The target was an SRPBCC domain-containing protein from Bacteroidota.

Target sequence: MKVISKSIEIAAPKERIWDVLLKDKYGRIWMDIFSPGSHALTDWELGSKVIFTDGSGGGIFGRIIMKEPYKIISVEYDGLLKNNLEDTTSEEAKPWIGTHETYKLTEKENKTLLEIESDMIDDYYDMMAEHWDKALLKIEELAISA

Starting minibinder sequence: DKYRKKAIKAFMNLTKEDTEENRKKVYEAFRKLAKEEKASGKGYSGQSLFLFDMIFNYVKHSGDPDLYEKLEKEL

The predicted pose of the binder on its target:
């Protein structure tokens, strides 16, 4: 297990970037980088379930374990989605249980630093890091094009 | 597993540039990985199943039902 750590400085207010990260209409655009059709099913409230799914019946799910509006949100994963069912026990799902994904915003002057940290299985680190590079550029594009 | 790493690399290349050549390379790498793991007698590893799911979803959304069917037959 490795940690993907990426950042991008965006010329937009933290409130705008927060909307791009959490609102479904934006999420369906930048999450598509990871797997076609990807989006989040959640109310983004602390303690609530979050499901990231691509509409195929597959996905990953967990809980919001940290949320400070416009500053940070963190997810702890509990399993995979297989055929629209939660899978917490298979050899496919087990490596993901207890892993984290965190988005952090720090606003300075006229720019906002977006940092992501994502736990990743070693064999997938290079591919997912490249996907994050592309996703961060898409998030920037959405944030600045109001 | 060297077969899984090769299949991941082939899939990365396909997602960067979706060409018929790269689709063929993903199919061949998928087939070799599936064959190797079937021969083990232990079934597919969790990491390979995760990769297969990503490849199937990609191919489904890219509109190549012939490739999708070929991949299914390899499992």
């Amino acid at each position: 297990m490795k940690v993907i750590s990426k950042s991008i400085e965006i010329a937009a207010p933290k409130e705008r970037i927060w909307d791009v990260l959490l609102k479904d209409k934006y999420g369906r655009i930048w999450m598509d980088i990871f797997s076609p059709g990807s989006h989040a099913l959640t109310d983004w409230e602390l303690g609530s379930k979050v499901i990231f799914t691509d509409g195929s019946g597959g996905g990953i799910f967990g809980r919001i374990i940290m949320k400070e509006p416009y500053k940070i949100i963190s997810v702890e994963y509990d399993g995979l989605l297989k055929n629209n069912l939660e899978d917490t026990t298979s050899e496919e799902a087990k490596p993901w249980i207890g892993t984290h994904e965190t988005y952090k915003l720090t606003e300075k002057e006229n720019k906002t630093l977006l940092e992501i940290e994502s736990d990743m299985i070693d064999d997938y680190y290079d591919m997912m890091a490249e996907h994050w590079d592309k996703a961060l550029l898409k998030i920037e594009e959405l944030a600045i094009s109001a | 597993d060297k077969y899984r790493k090769k299949a991941i690399k082939a899939f990365m290349n396909l997602t960067k540039e979706d060409t018929e050549e790269n689709r063929k390379k993903v199919y061949e790498a998928f087939r070799k990985l599936a064959k190797e793991e079937k021969a083990s007698g232990k079934g597919y590893s969790g990491q390979s199943l995760f990769l297969f799911d990503m490849i199937f979803n990609y191919v489904k959304h890219s509109g190549d039902p012939d490739l999708y069917e070929k991949l299914e037959k390899e499992l």

All structures and outcomes described here were predicted by computation, and none was measured in an experiment.

## Step 1: I8A and D53L

Together, I8A and D53L were predicted to impair binding severely. In the binder's first helix, Ile8 had rested against target Asp123, Tyr124 and Met127, while Asp53 in the third helix had formed a salt bridge with target Lys82, despite lying near the like-charged target Glu92. The variant could not be placed reliably on the target. Losing either the hydrophobic bulk or the charge pair could have been responsible, and both substitutions were dropped.

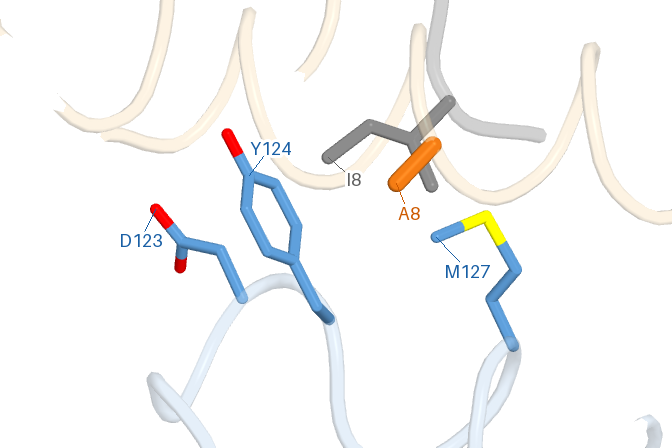
The I8A substitution, with the old side chain in gray, the new one in orange, and target Asp123, Tyr124 and Met127 in blue. Throughout, dashed lines are the polar contacts of just the one model drawn; the discussion ignores those that don't recur across predictions.

## Step 2: R4K and M54W

The pairing of R4K with M54W was expected to hurt badly. Binder Arg4 had made a salt bridge with target Asp123, and binder Met54 had lain against target Tyr124 and Met127. No dependable arrangement of the complex emerged afterwards. Since lysine preserved the positive charge, crowding by the rigid tryptophan seemed the likelier cause, although the step did not separate the two. Neither was kept.

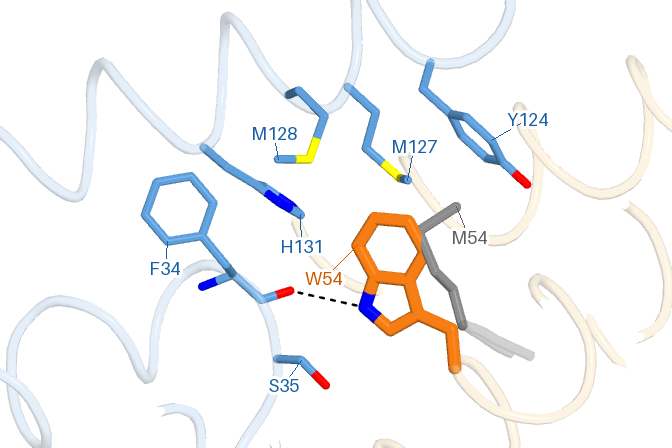
M54W among target Phe34, Ser35, Tyr124, Met127, Met128 and His131.

## Step 3: S62K

S62K was predicted to be neutral. Neither serine nor lysine at this third-helix position made lasting contact with the target. The neighbouring binder His61 gained a hydrogen bond to the backbone of target Pro36, but this brought no evident advantage, and Ser62 stayed.

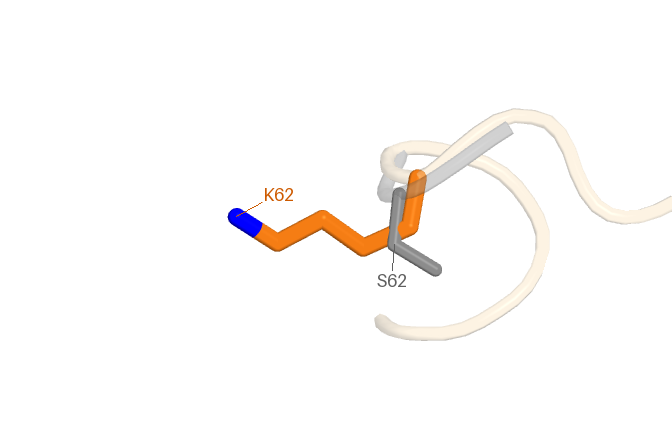
S62K, with no target residue near enough to be drawn.

## Step 4: L51G

The prediction for L51G was strongly deleterious. Leu51, in the binder's third helix, had both leaned on target Tyr124 and hydrogen-bonded to it through the main chain. With glycine, the binder's placement became uncertain. Glycine offers no side chain and tends to loosen helices, so it may have undermined both interactions. The parent sequence was unchanged.

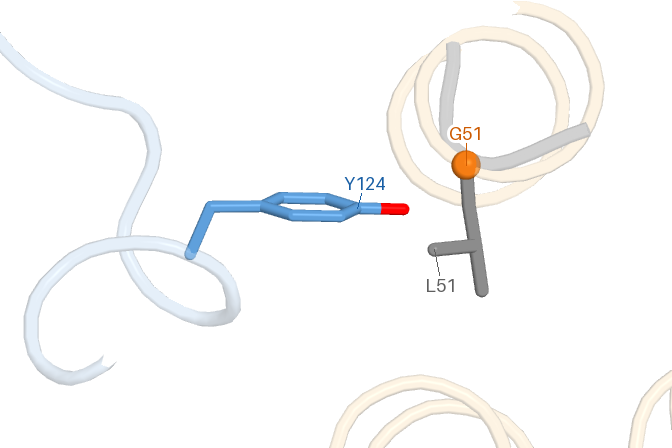
L51G beside target Tyr124.

## Step 5: L51I

L51I was predicted to impair binding sharply. Where leucine had engaged target Tyr124, isoleucine gave no trustworthy model of the complex. The two are equal in size and similarly hydrophobic, but isoleucine branches closer to the backbone and suits helices less well. This suggested that the position depended on leucine's particular shape, and Leu51 was retained.

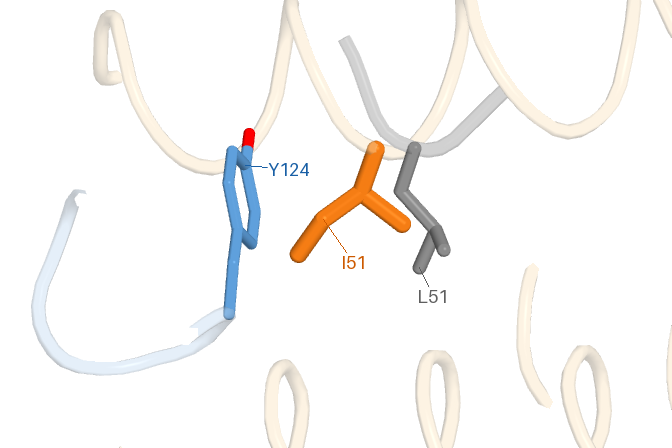
L51I next to target Tyr124.

## Step 6: M54L and Y58W

Combining M54L and Y58W in the third helix was predicted to improve binding. Binder Leu54 only grazed target Ser35, Tyr124, Met127 and Met128, whereas methionine had sat firmly against Tyr124 and Met127. Binder Trp58 covered target Pro36 as tyrosine had, and the backbone of binder Phe50 gained a hydrogen bond to target Glu92.

Aromatic rings pair well with proline, so the broader tryptophan may have suited that loop, while leucine may have supported the helix without crowding the interface. Neither could be credited alone. Both entered the parent sequence.

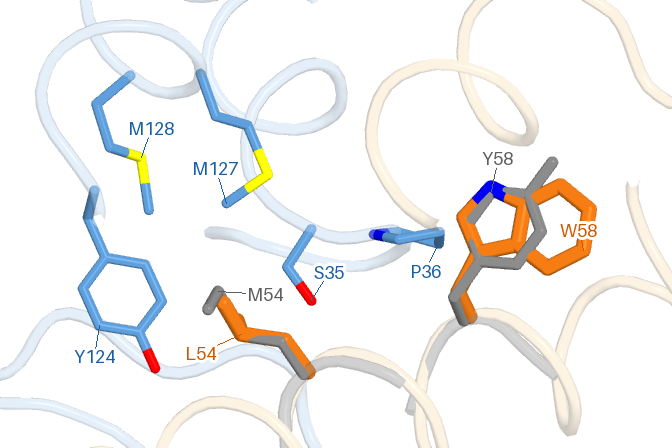
M54L and Y58W with target Ser35, Pro36, Tyr124, Met127 and Met128.

## Step 7: R4M and L54Y

R4M with L54Y was expected to hurt greatly. The parent's salt bridge from Arg4 to target Asp123 and its light contacts through Leu54 gave way to a complex that could not be modelled with confidence. Methionine removed a charge, and tyrosine put a large ring near target Tyr124 and Met127. The resemblance to step 2 suggested limited room at binder position 54, but both steps also altered Arg4. The pair was discarded.

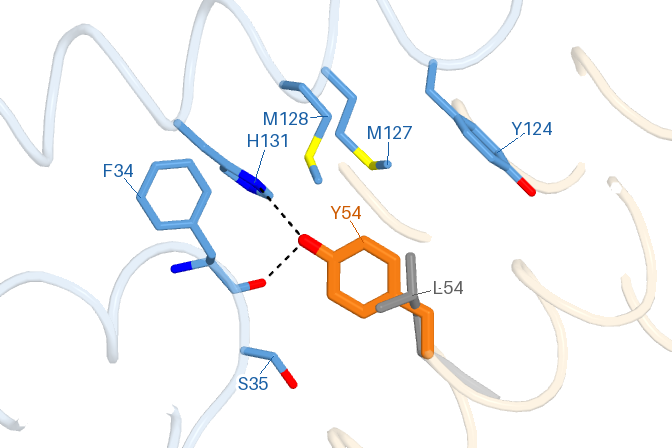
L54Y amid target Phe34, Ser35, Tyr124, Met127, Met128 and His131.

## Step 8: H61R

H61R was predicted to be highly deleterious. Like histidine, arginine at this third-helix site lay against target Pro36, and it added hydrogen bonds to the backbone of target Pro36 and Asp54. Elsewhere, binder Asn57 gained contact with target Ser56, and binder Lys16 lost its close packing with target Glu130. These changes did not explain so large a setback. His61 remained.

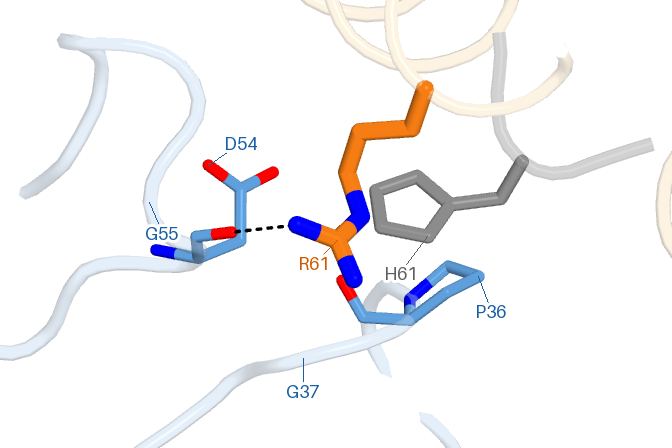
H61R near target Pro36, Gly37, Asp54 and Gly55.

## Step 9: K5R and F56L

K5R and F56L were jointly expected to help. In the first helix, binder Lys5 had simply touched target Asp123, whereas arginine kept that contact and added a salt bridge. Binder position 56, in the third helix, had no persistent target contact before or after. Binder Phe50 also gained contact with target Met128, while binder Lys16 packed less closely with target Glu130 but kept their salt bridge.

The pairing of arginine's guanidinium group with the aspartate was a plausible source of the gain, though an indirect effect of Leu56 could not be excluded. Both substitutions were carried forward.

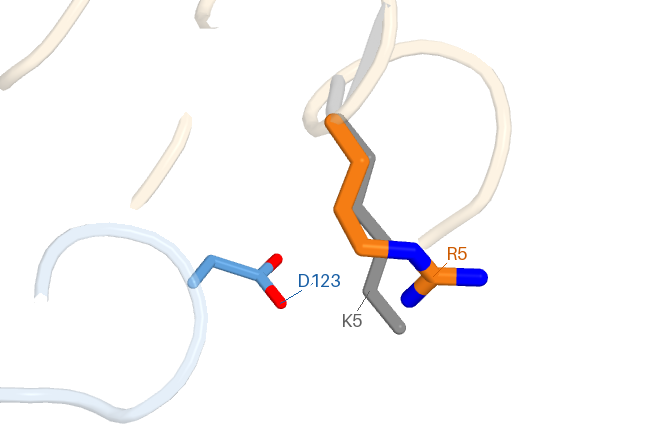
K5R alongside target Asp123.

## Step 10: A34V

A34V was expected to make little difference. The position lay in the binder's second helix, and neither alanine nor valine engaged the target consistently, so the added bulk presumably had nothing to offer the interface. The parent sequence kept Ala34.

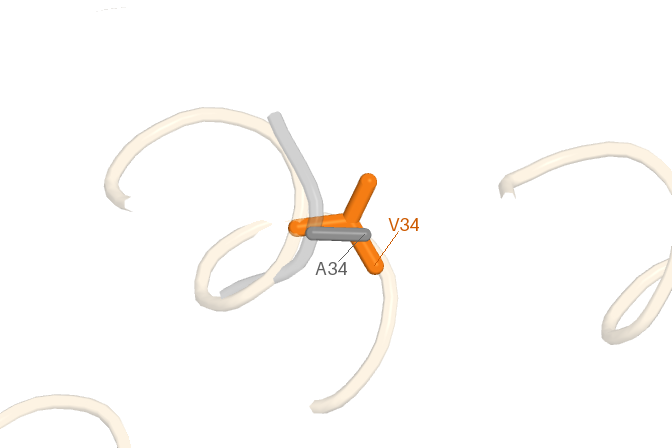
A34V, with no target residue close enough to appear.

## Step 11: K16N and N57T

Binding was predicted to be impaired by K16N together with N57T. In the first helix, Asn16 exchanged lysine's salt bridge with target Glu130 for hydrogen bonds to target Glu130 and Lys134. In the third, Asn57 had hydrogen-bonded to target Ser35, Asp54 and the backbone of Pro36, but threonine merely brushed target Ser35, Asp54 and Ser56. It probably lacked the reach and the amide group for that network, although the lost charge at position 16 may also have mattered. Neither substitution was adopted.

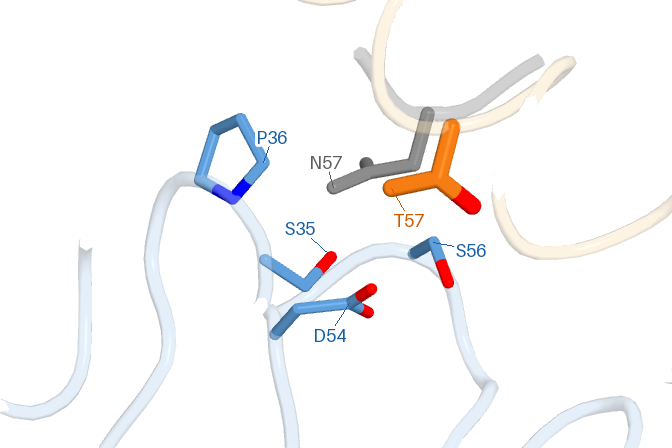
N57T with target Ser35, Pro36, Asp54 and Ser56.

## Step 12: G46R and N57W

The combination of G46R and N57W was predicted to be severely deleterious. Gly46, in the binder's third helix, had skimmed target Glu91 and Glu92, and binder Asn57 had linked the target loops bearing Ser35 and Asp54. The variant had no reliable bound position. Tryptophan was probably too large for asparagine's polar niche, and arginine may have been hard to fit in place of glycine. Both were set aside.

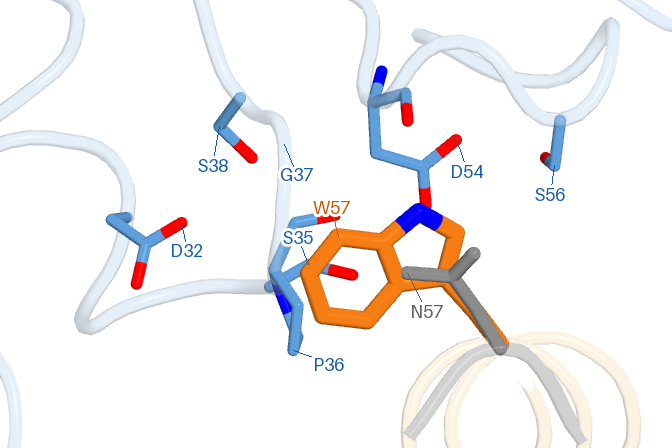
N57W, with the variant overlaid on the parent's pose, among target residues including Ser35, Pro36, Asp54 and Ser56.

## Step 13: T15E

T15E was predicted to be beneficial. Threonine at this first-helix position had made no stable contact with the target, while glutamate lay against target His131 and hydrogen-bonded to it. The longer side chain apparently bridged the gap and offered the imidazole ring an acceptor, extending the interface along the target's helix. Because the substitution came alone, the gain could be assigned to it, and Glu15 joined the parent sequence.

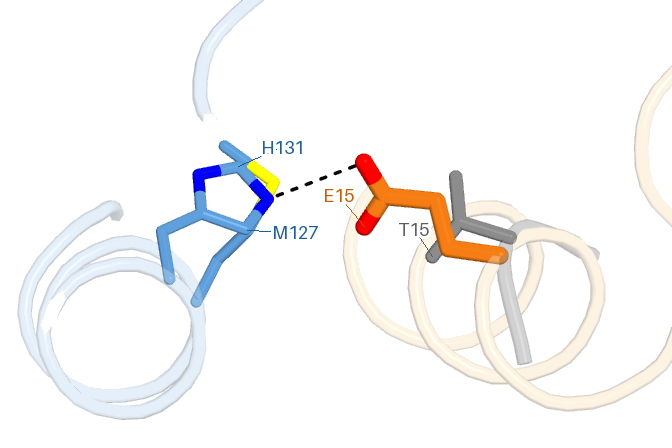
T15E beside target Met127 and His131.

## Step 14: R5H and L51Y

R5H plus L51Y was expected to hurt considerably. Binder His5 made a hydrogen bond to target Asp123 in place of arginine's salt bridge and packing. Binder Tyr51 preserved both the side-chain contact and the backbone hydrogen bond with target Tyr124. The visible loss was thus at position 5, where histidine is shorter and mostly uncharged, but the earlier sensitivity of Leu51 left tyrosine under suspicion too. The parent sequence stood.

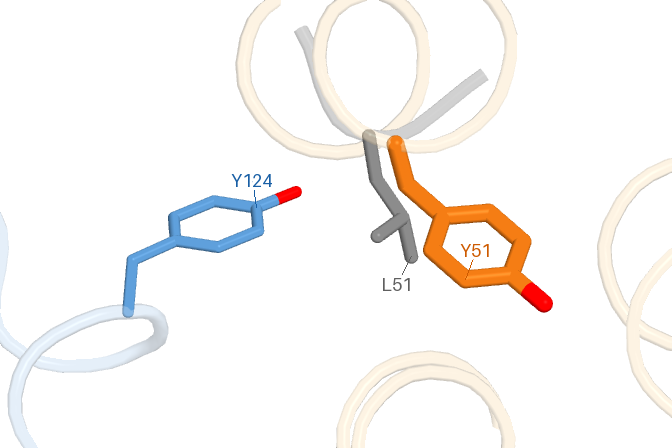
L51Y with target Tyr124.

## Step 15: I8E and E15Q

I8E and E15Q were predicted to impair binding drastically. Binder Ile8 had nestled against target Asp123, Tyr124 and Met127, and binder Glu15 had engaged target His131, but the variant yielded no credible complex. Glutamine can still form hydrogen bonds, so the more likely problem was Glu8, which brought a negative charge to a largely hydrophobic patch beside an aspartate. That reading agreed with step 1, though Ile8 was never changed alone. Neither substitution was kept.

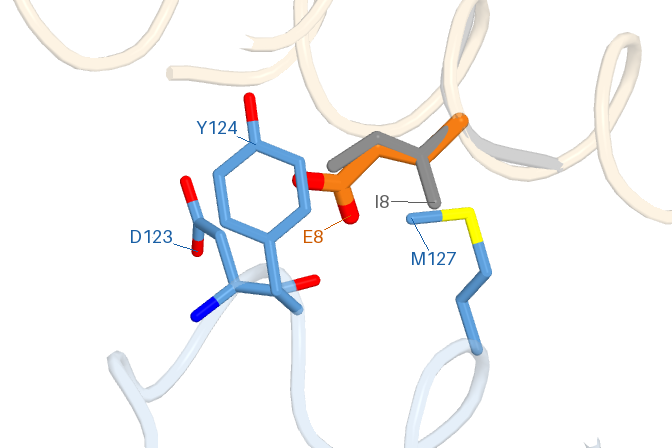
I8E, with the variant superimposed on the parent's pose, near target Asp123, Tyr124 and Met127.

## Step 16: R4M and F50H

The predicted effect of R4M with F50H was deleterious. Binder Met4 touched target Tyr124 but gave up arginine's salt bridge to target Asp123. In the third helix, Phe50 had fitted against target Trp96, Tyr124 and Met128, with a backbone hydrogen bond to target Glu92, and histidine retained only the Tyr124 contact. The smaller, more polar ring probably suited this hydrophobic cluster less well, though its share of the loss was unresolved. Arg4 and Phe50 stayed.

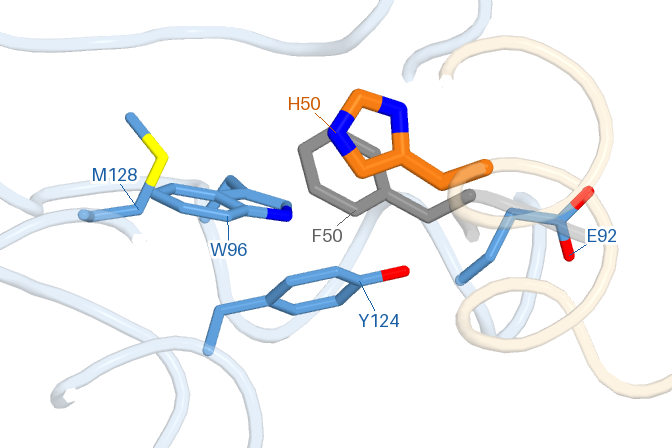
F50H among target Glu92, Trp96, Tyr124 and Met128.

## Step 17: G46K

G46K was expected to hurt substantially. Glycine had made only glancing contact with target Glu91 and Glu92, whereas lysine lay against both and reached target Pro95. The added contacts did not account for the result, although no salt bridge formed despite the opposite charges. Taken with step 12, this hinted that the site tolerated long, basic side chains poorly or relied on glycine's backbone freedom. Gly46 was retained.

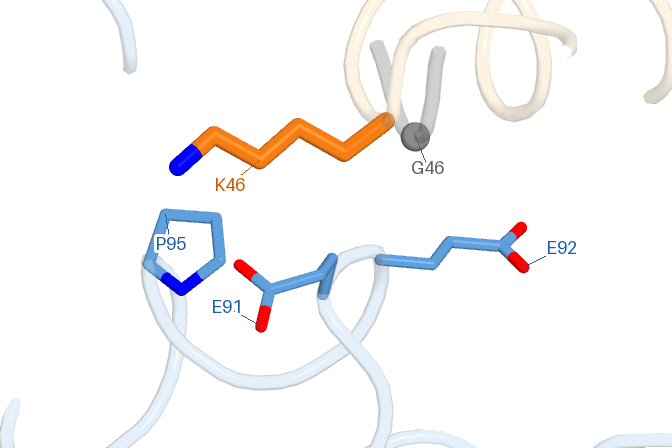
G46K near target Glu91, Glu92 and Pro95.

## The final design and what the target favored

The best design was the parent sequence established in step 13, carrying K5R, T15E, M54L, F56L and Y58W. Together these substitutions were predicted to improve binding greatly over the starting design, and the interface was modelled with confidence.

Final sequence: DKYRRKAIKAFMNLEKEDTEENRKKVYEAFRKLAKEEKASGKGYSGQSLFLFDLILNWVKHSGDPDLYEKLEKEL

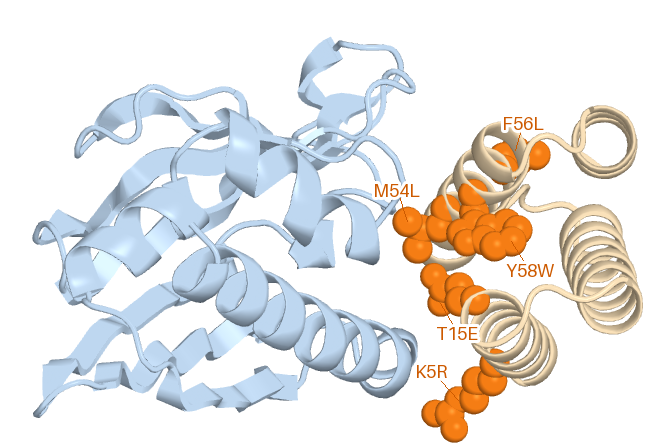
The whole final complex, with the target in pale blue, the binder in pale orange and the side chains that differ from the start as orange spheres.

The predictions favored a hydrophobic centre built around target Tyr124 and Met127. From the binder's first helix, Ile8, Phe11 and Met12 covered Met127, though the latter two were never varied. From the third helix, the preferred residues were a nonpolar aromatic at position 50, reaching target Trp96, Tyr124 and Met128, leucine specifically at 51, and a moderately sized aliphatic side chain at 54.

Around that centre, the models favored polar residues matched to particular partners: arginines at binder positions 4 and 5 for target Asp123, glutamate at 15 for target His131, lysine at 16 for target Glu130, and aspartate at 53 for target Lys82. Binder Asn57 supplied hydrogen bonds to the target's Ser35 and Asp54 loops, and the rings of binder Trp58 and His61 covered target Pro36. Among the gains, only that from Glu15 was isolated.

The predictions argued most directly against glycine or isoleucine at binder position 51, arginine at 61 and lysine at 46, even though the last two added contacts. With less certainty, because the substitutions came in pairs, they also disfavored a small or acidic residue at 8, large aromatics at 51 or 54, histidine at 50, threonine or tryptophan at 57, and loss of the salt bridges to target Asp123.